The target was an R3H domain-containing protein from a Myxococcales bacterium.

Target sequence: MRDDHGSPEQMGAAFLNELFAQMRLGAKARAGAPRDGWQVIEITGELTALRRRPDLVSALNHLTGQVVNRAAGEQTRCLIDLGGDYEARKALLETVADDVARAVKRTGRQAVLDGLPSPERRVVHARLAEVGGVATRSEGDERNRVLYITRA

Starting minibinder sequence: MDEEIEELAEEILELMEKYNLEAEDLEYILVLITLQYVENFLEENGEDDIDEEDIEEFAEEVFDGLFEEFTKIAKERGLEKYIPKKLKFSKFFR

All structures and outcomes here were computed predictions, untested by experiment.

## Round 1: Y37R

With Y37R, binding was expected to fall sharply relative to the starting design. Binder Tyr37, in helix 2, had made no lasting contact with the target, and the arginine variant could not be placed reliably, so contacts did not explain the loss. The starting sequence remained the working design.

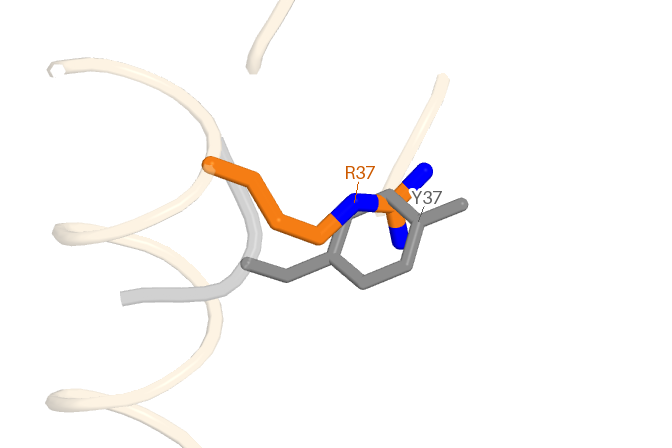
Y37R laid onto the earlier pose, with the old side chain gray and the new one orange; target residues, blue in close-ups, were too distant to draw. Dashes in these pictures mark polar contacts in a single prediction; a bond that most other predictions lack is treated as absent in the text.

## Round 2: Y19W

Computed against the working design, Y19W was flat for binding and was not kept. Like the binder's Tyr19 at the end of helix 1, tryptophan lay against target Met11, Ala14, Phe15, Glu18 and Val67 and hydrogen-bonded to Glu18. This largely nonpolar patch apparently accepted a bigger ring without rewarding it.

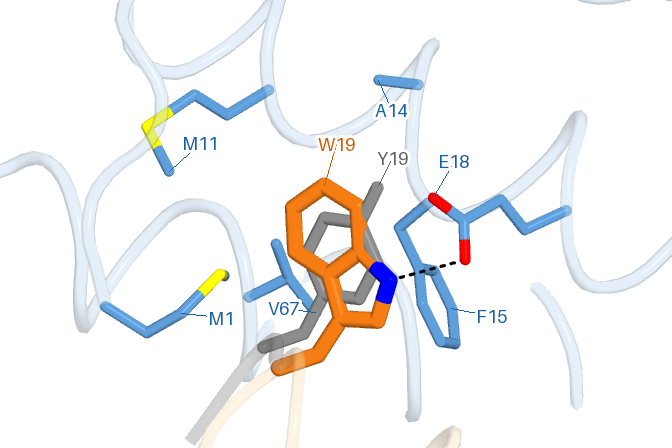
Y19W with target Met11, Ala14, Phe15, Glu18 and Val67.

## Round 3: N20G+L21F+Y28K

Predicted affinity for N20G+L21F+Y28K was severely compromised, and the set was dropped. In the binder's loop, Asn20 had made a backbone hydrogen bond to target Arg70, and Leu21 had touched target Phe15 and Val67. Binder Tyr28 had covered target Ala59, His62 and Leu63. No dependable complex emerged, and no single replacement could be blamed.

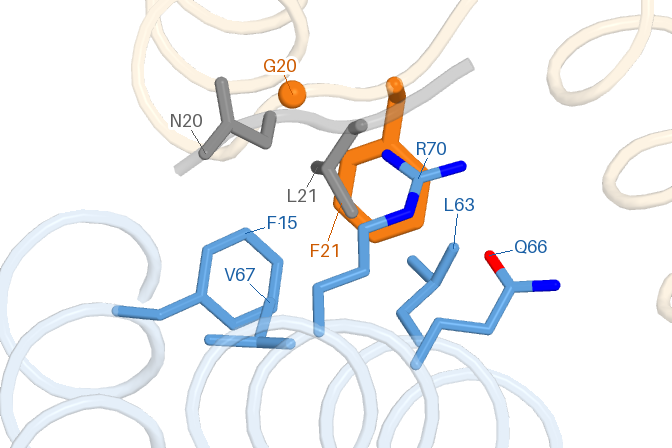
N20G+L21F with target Phe15, Leu63, Gln66, Val67 and Arg70.

## Round 4: L21Y

Once L21Y was introduced, binding was expected to decrease greatly, so leucine stayed. The tyrosine kept leucine's contacts, reached target Leu63 and Gln66, and hydrogen-bonded to the Leu63 backbone. However, neighbouring binder Glu22 lost its salt bridge to target Arg70, suggesting that the bulky ring disturbed the loop.

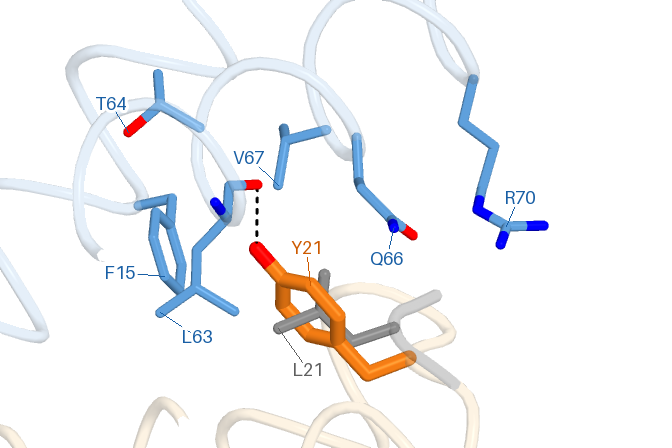
L21Y with target Phe15, Leu63, Gln66, Val67 and Arg70.

## Round 5: Y19E

The computed outcome of Y19E was strongly negative for binding, and it was discarded. The variant had no trustworthy placement. Glutamate probably covered the nonpolar patch poorly, and it would have brought a negative charge near target Glu18.

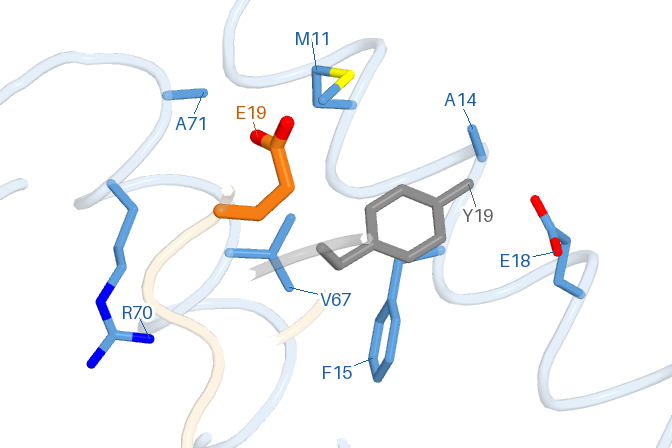
Y19E laid onto the earlier pose, with target Met11, Ala14, Phe15, Glu18 and Val67.

## Round 6: I33V

Predicted affinity for I33V was essentially unaltered, and isoleucine was retained. Binder Ile33 had rested against target Leu19, whereas the shorter valine only grazed target Leu19, Gln22 and Met23. The extra carbon seemed to contribute little.

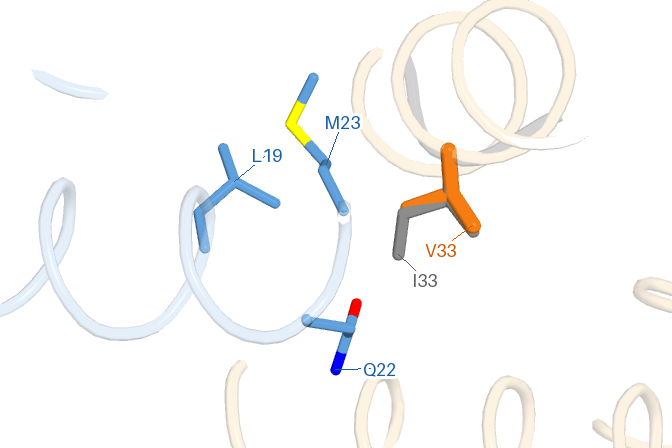
I33V with target Leu19, Gln22 and Met23.

## Round 7: L32F

With L32F, binding was expected to stay level, leaving the working design unchanged. Binder Leu32 had sat among target Met23, Leu56, Ala59 and Leu60. Phenylalanine kept Leu56 and Leu60 but exchanged the others for target Leu19 and Leu25. Either side chain appeared to suit this hydrophobic groove.

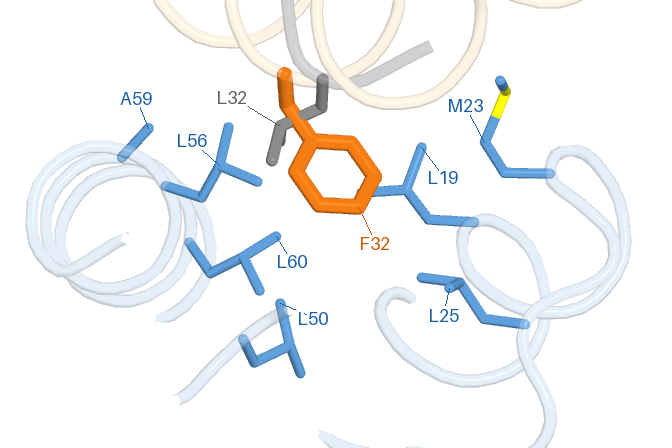
L32F with target Leu19, Met23, Leu25, Leu56, Ala59 and Leu60.

## Round 8: Y19F+N20G+V31F

Computed against the working design, Y19F+N20G+V31F was positive for binding and took its place. Binder Val31 had had no regular partner on the target, but Phe31 reached from helix 2 to target Asp55, Leu56 and Ala59. Binder Phe19 held most of tyrosine's patch, losing target Met11 and the hydrogen bond to Glu18, while binder Gly20 only brushed target Arg70. The surface buried by Phe31 was a plausible source of the gain, but none of these replacements was tested alone.

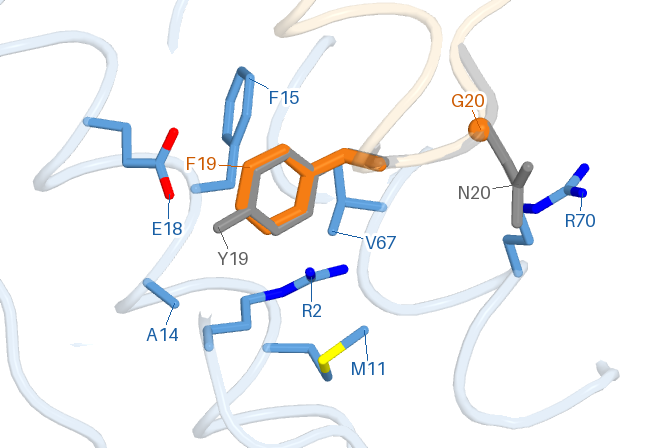
Y19F+N20G with target Met11, Ala14, Phe15, Glu18, Val67 and Arg70.

## Round 9: L8K+F92Y+F93T

Modelled affinity for L8K+F92Y+F93T was compromised, and the set was rejected. Binder Lys8 hydrogen-bonded to the backbone of target Gln22, which leucine had only skimmed. In helix 4, binder Tyr92 lost phenylalanine's faint contact with target Asp55, and position 93 engaged the target neither before nor after. Lost packing elsewhere, against target Leu19 and Leu56, may have outweighed the new bond.

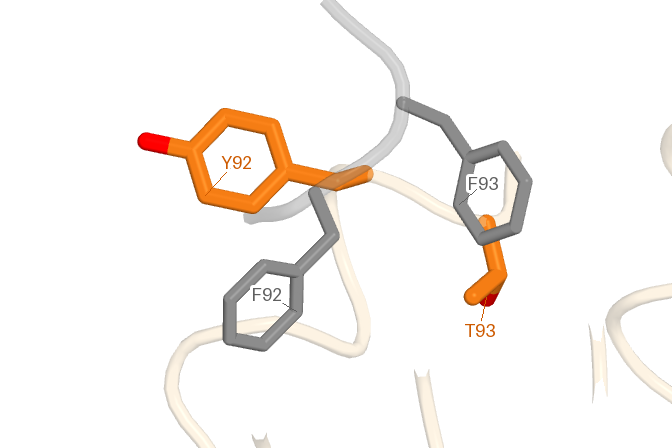
F92Y+F93T, with the old binder laid onto the new pose and no target residue near enough to draw.

## Round 10: L8Y+E11Q+I29T

Once L8Y+E11Q+I29T was introduced, binding was expected to drop steeply, so the working design stood. Binder Tyr8 remained marginal to the interface, and binder Gln11 still touched target Gln22 but lost the backbone hydrogen bond. Binder Thr29, smaller and more polar than isoleucine, scarcely reached its predecessor's partner, target Leu63. Poorer hydrophobic coverage was a possible cause, though the effects could not be separated.

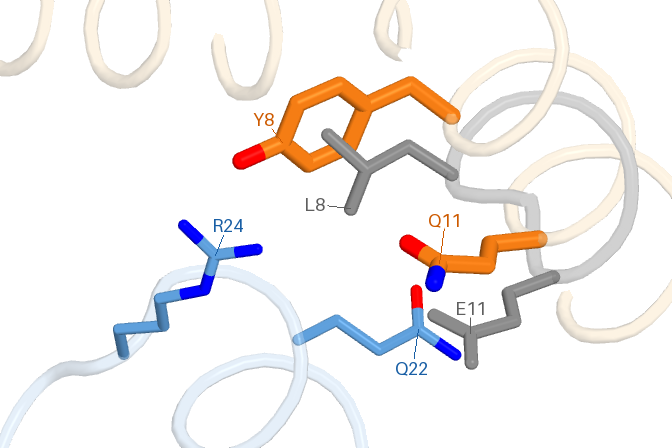
L8Y+E11Q with target Gln22 and Arg24.

## Round 11: F19I

The computed effect of F19I on binding was strongly negative, and phenylalanine stayed. Its ring had contacted target Ala14, Phe15, Glu18 and Val67, whereas the isoleucine variant found no reliable binding position. Hydrophobicity alone was apparently insufficient here.

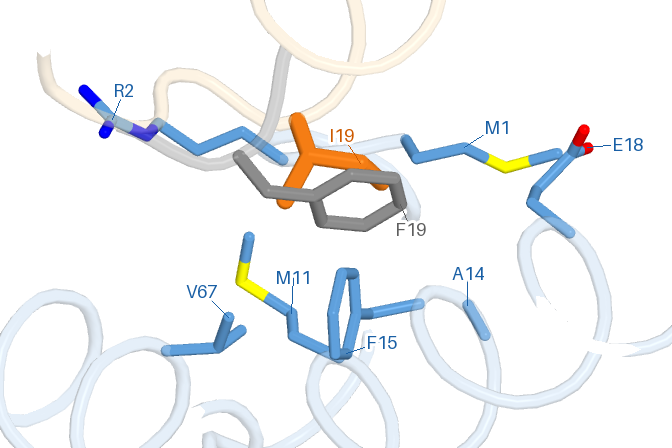
F19I with target Met11, Ala14, Phe15, Glu18 and Val67.

## Round 12: Y37R

Predicted affinity for Y37R was improved this time, and it joined the working design. Where tyrosine had made no consistent contact, binder Arg37 hydrogen-bonded to the backbone of target Gln22 and lay against target Arg24 despite their like charges. Binder Leu8 and Ile33 also settled against target Gln22, although binder Glu11 and Asn40 lost hydrogen bonds to target Gln22 and Met23, respectively.

Arginine's reach probably helped, but only in context: the same replacement had been predicted to be very harmful before Y19F+N20G+V31F was present. The contacts did not explain that reversal.

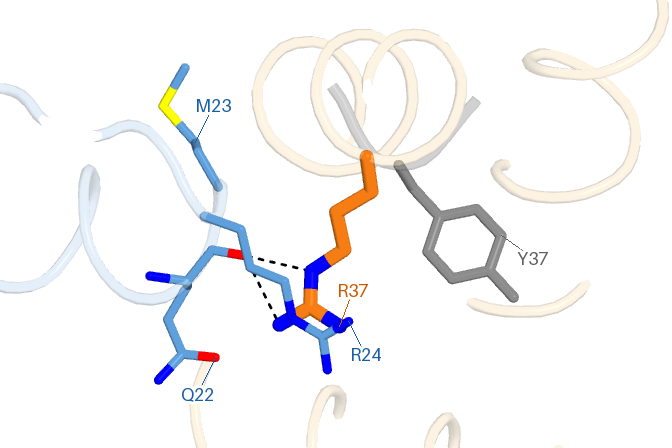
Y37R with target Gln22, Met23 and Arg24.

## Round 13: R37I

With R37I, binding was expected to decrease, so arginine stayed. Isoleucine lost the contacts with target Gln22 and Arg24, consistent with this version of the binder benefiting from a long hydrogen-bond donor there.

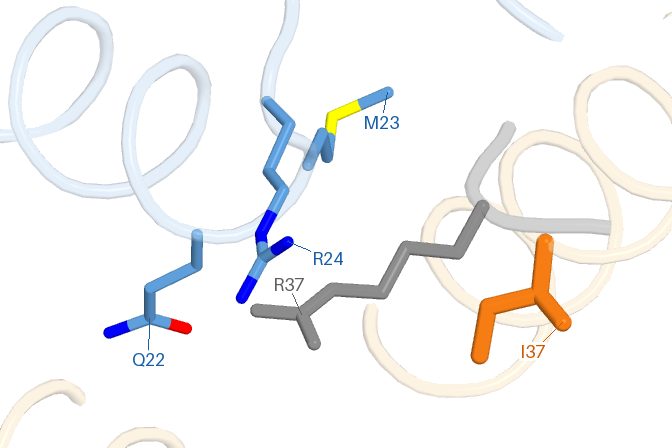
R37I with target Gln22, Met23 and Arg24.

## Round 14: L8Y+E24K+D25E

Computed against the working design, L8Y+E24K+D25E was negative for binding and was set aside. Binder Asp25 had hydrogen-bonded to target His62 and formed a salt bridge with target Arg70. The longer glutamate made neither, lying against target Leu63 and Gln66. Binder Tyr8 met target Gln22 more loosely than leucine had, and binder Lys24 lost a glancing contact with target Gln66. The missing polar bonds may have mattered most, but D25E was not isolated.

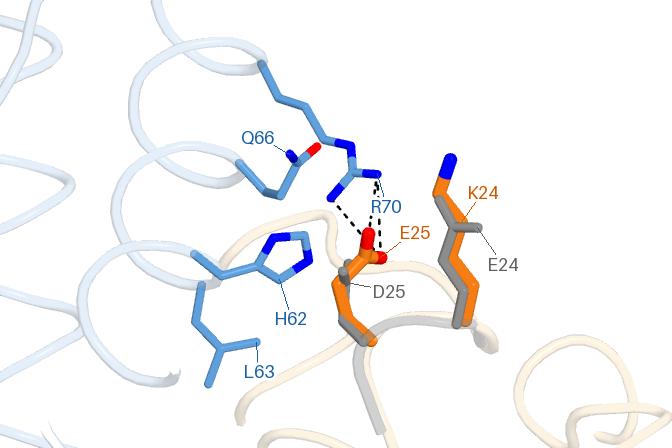
E24K+D25E with target His62, Leu63, Gln66 and Arg70.

## Round 15: L35M

Modelled affinity for L35M was about the same, and it was not adopted. Binder Leu35 had touched target Arg53 and Leu56, and methionine kept only Leu56. Preserving that nonpolar contact may have been enough.

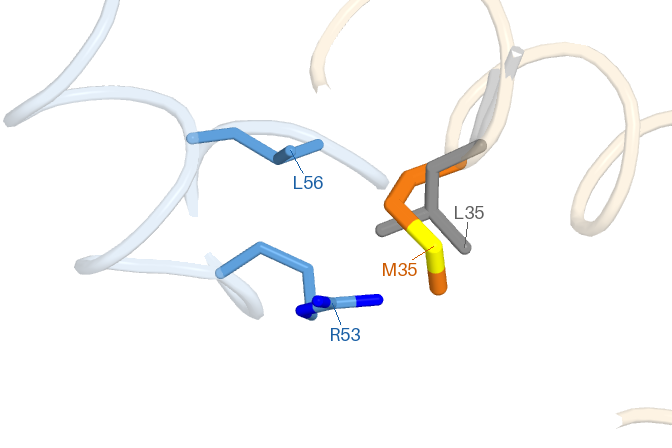
L35M with target Arg53 and Leu56.

## Round 16: E52Q

With E52Q, binding was expected to hold level, and glutamate remained. In binder helix 3, a salt bridge to target Arg53 became a hydrogen bond, suggesting that a neutral polar partner sufficed.

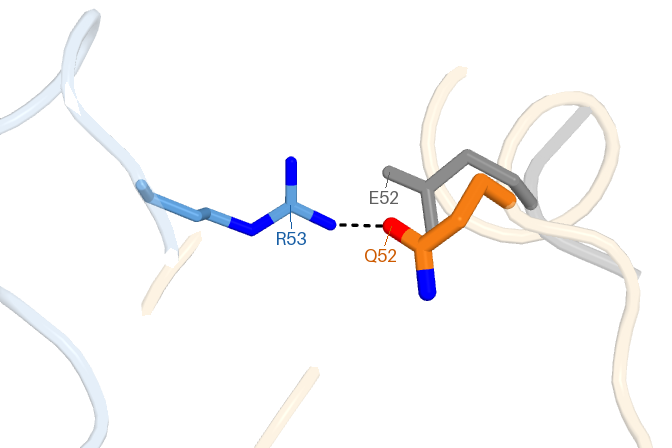
E52Q with target Arg53.

## Round 17: F19L

The computed outcome of F19L was strongly negative for binding, and it was rejected. Binder Phe19 had spanned target Met11, Ala14, Phe15, Glu18 and Val67, but leucine reached only Phe15. Binder Gly20 also lost its backbone hydrogen bond to target Arg70, and binder Leu21 left target Val67. The ring therefore seemed both to cover the patch and to position the adjoining loop.

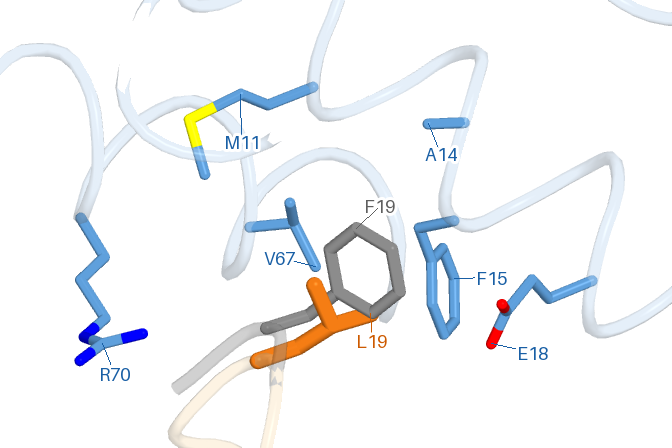
F19L with target Met11, Ala14, Phe15, Glu18, Val67 and Arg70.

## Round 18: F19L+E24G+Y28R

Predicted affinity for F19L+E24G+Y28R was severely compromised, and the working design stood. No credible complex was obtained. The set removed the binder's Phe19 ring, its Tyr28 ring over target Ala59, His62 and Leu63, and its Glu24 side chain near target Gln66. Since F19L alone had caused a large predicted loss, the other replacements could not be judged.

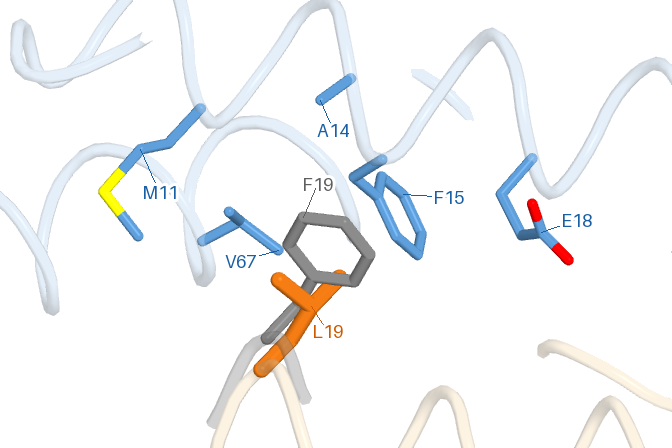
F19L with target Met11, Ala14, Phe15, Glu18 and Val67.

## The design and its target

The best design overall carried Y19F+N20G+V31F+Y37R. It had a confidently modelled interface and was predicted to bind better than the start.

Final sequence: MDEEIEELAEEILELMEKFGLEAEDLEYILFLITLQRVENFLEENGEDDIDEEDIEEFAEEVFDGLFEEFTKIAKERGLEKYIPKKLKFSKFFR

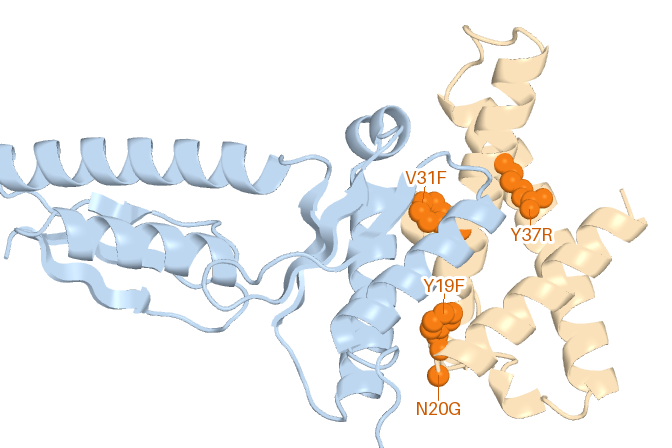
The final complex, with the target pale blue, the binder pale orange and side chains differing from the start as orange spheres.

Most clearly, the predictions favored an aromatic ring at binder position 19, facing the patch around target Phe15 and Val67. Phenylalanine, tyrosine and tryptophan all served, whereas leucine, isoleucine and glutamate did not. In the adjoining loop, leucine at 21 was much preferred to tyrosine.

Along binder helix 2, the favored design laid Tyr28, Ile29, Phe31 and Leu32 over the surface formed by target Leu56, Ala59, Leu60 and Leu63. Binder positions 32, 33 and 35 tolerated the other nonpolar side chains tried. Around this core, binder Glu22 and Asp25 paired with target Arg70, and binder position 52 could meet target Arg53 with either an acid or an amide. Arginine at binder position 37 was favored only once Y19F+N20G+V31F was in place.

Beyond losing the ring at 19 or crowding the loop, the predictions cautioned against sets that replaced binder Leu8 or Tyr28, lengthened Asp25 or made position 29 polar, although those replacements were never judged singly.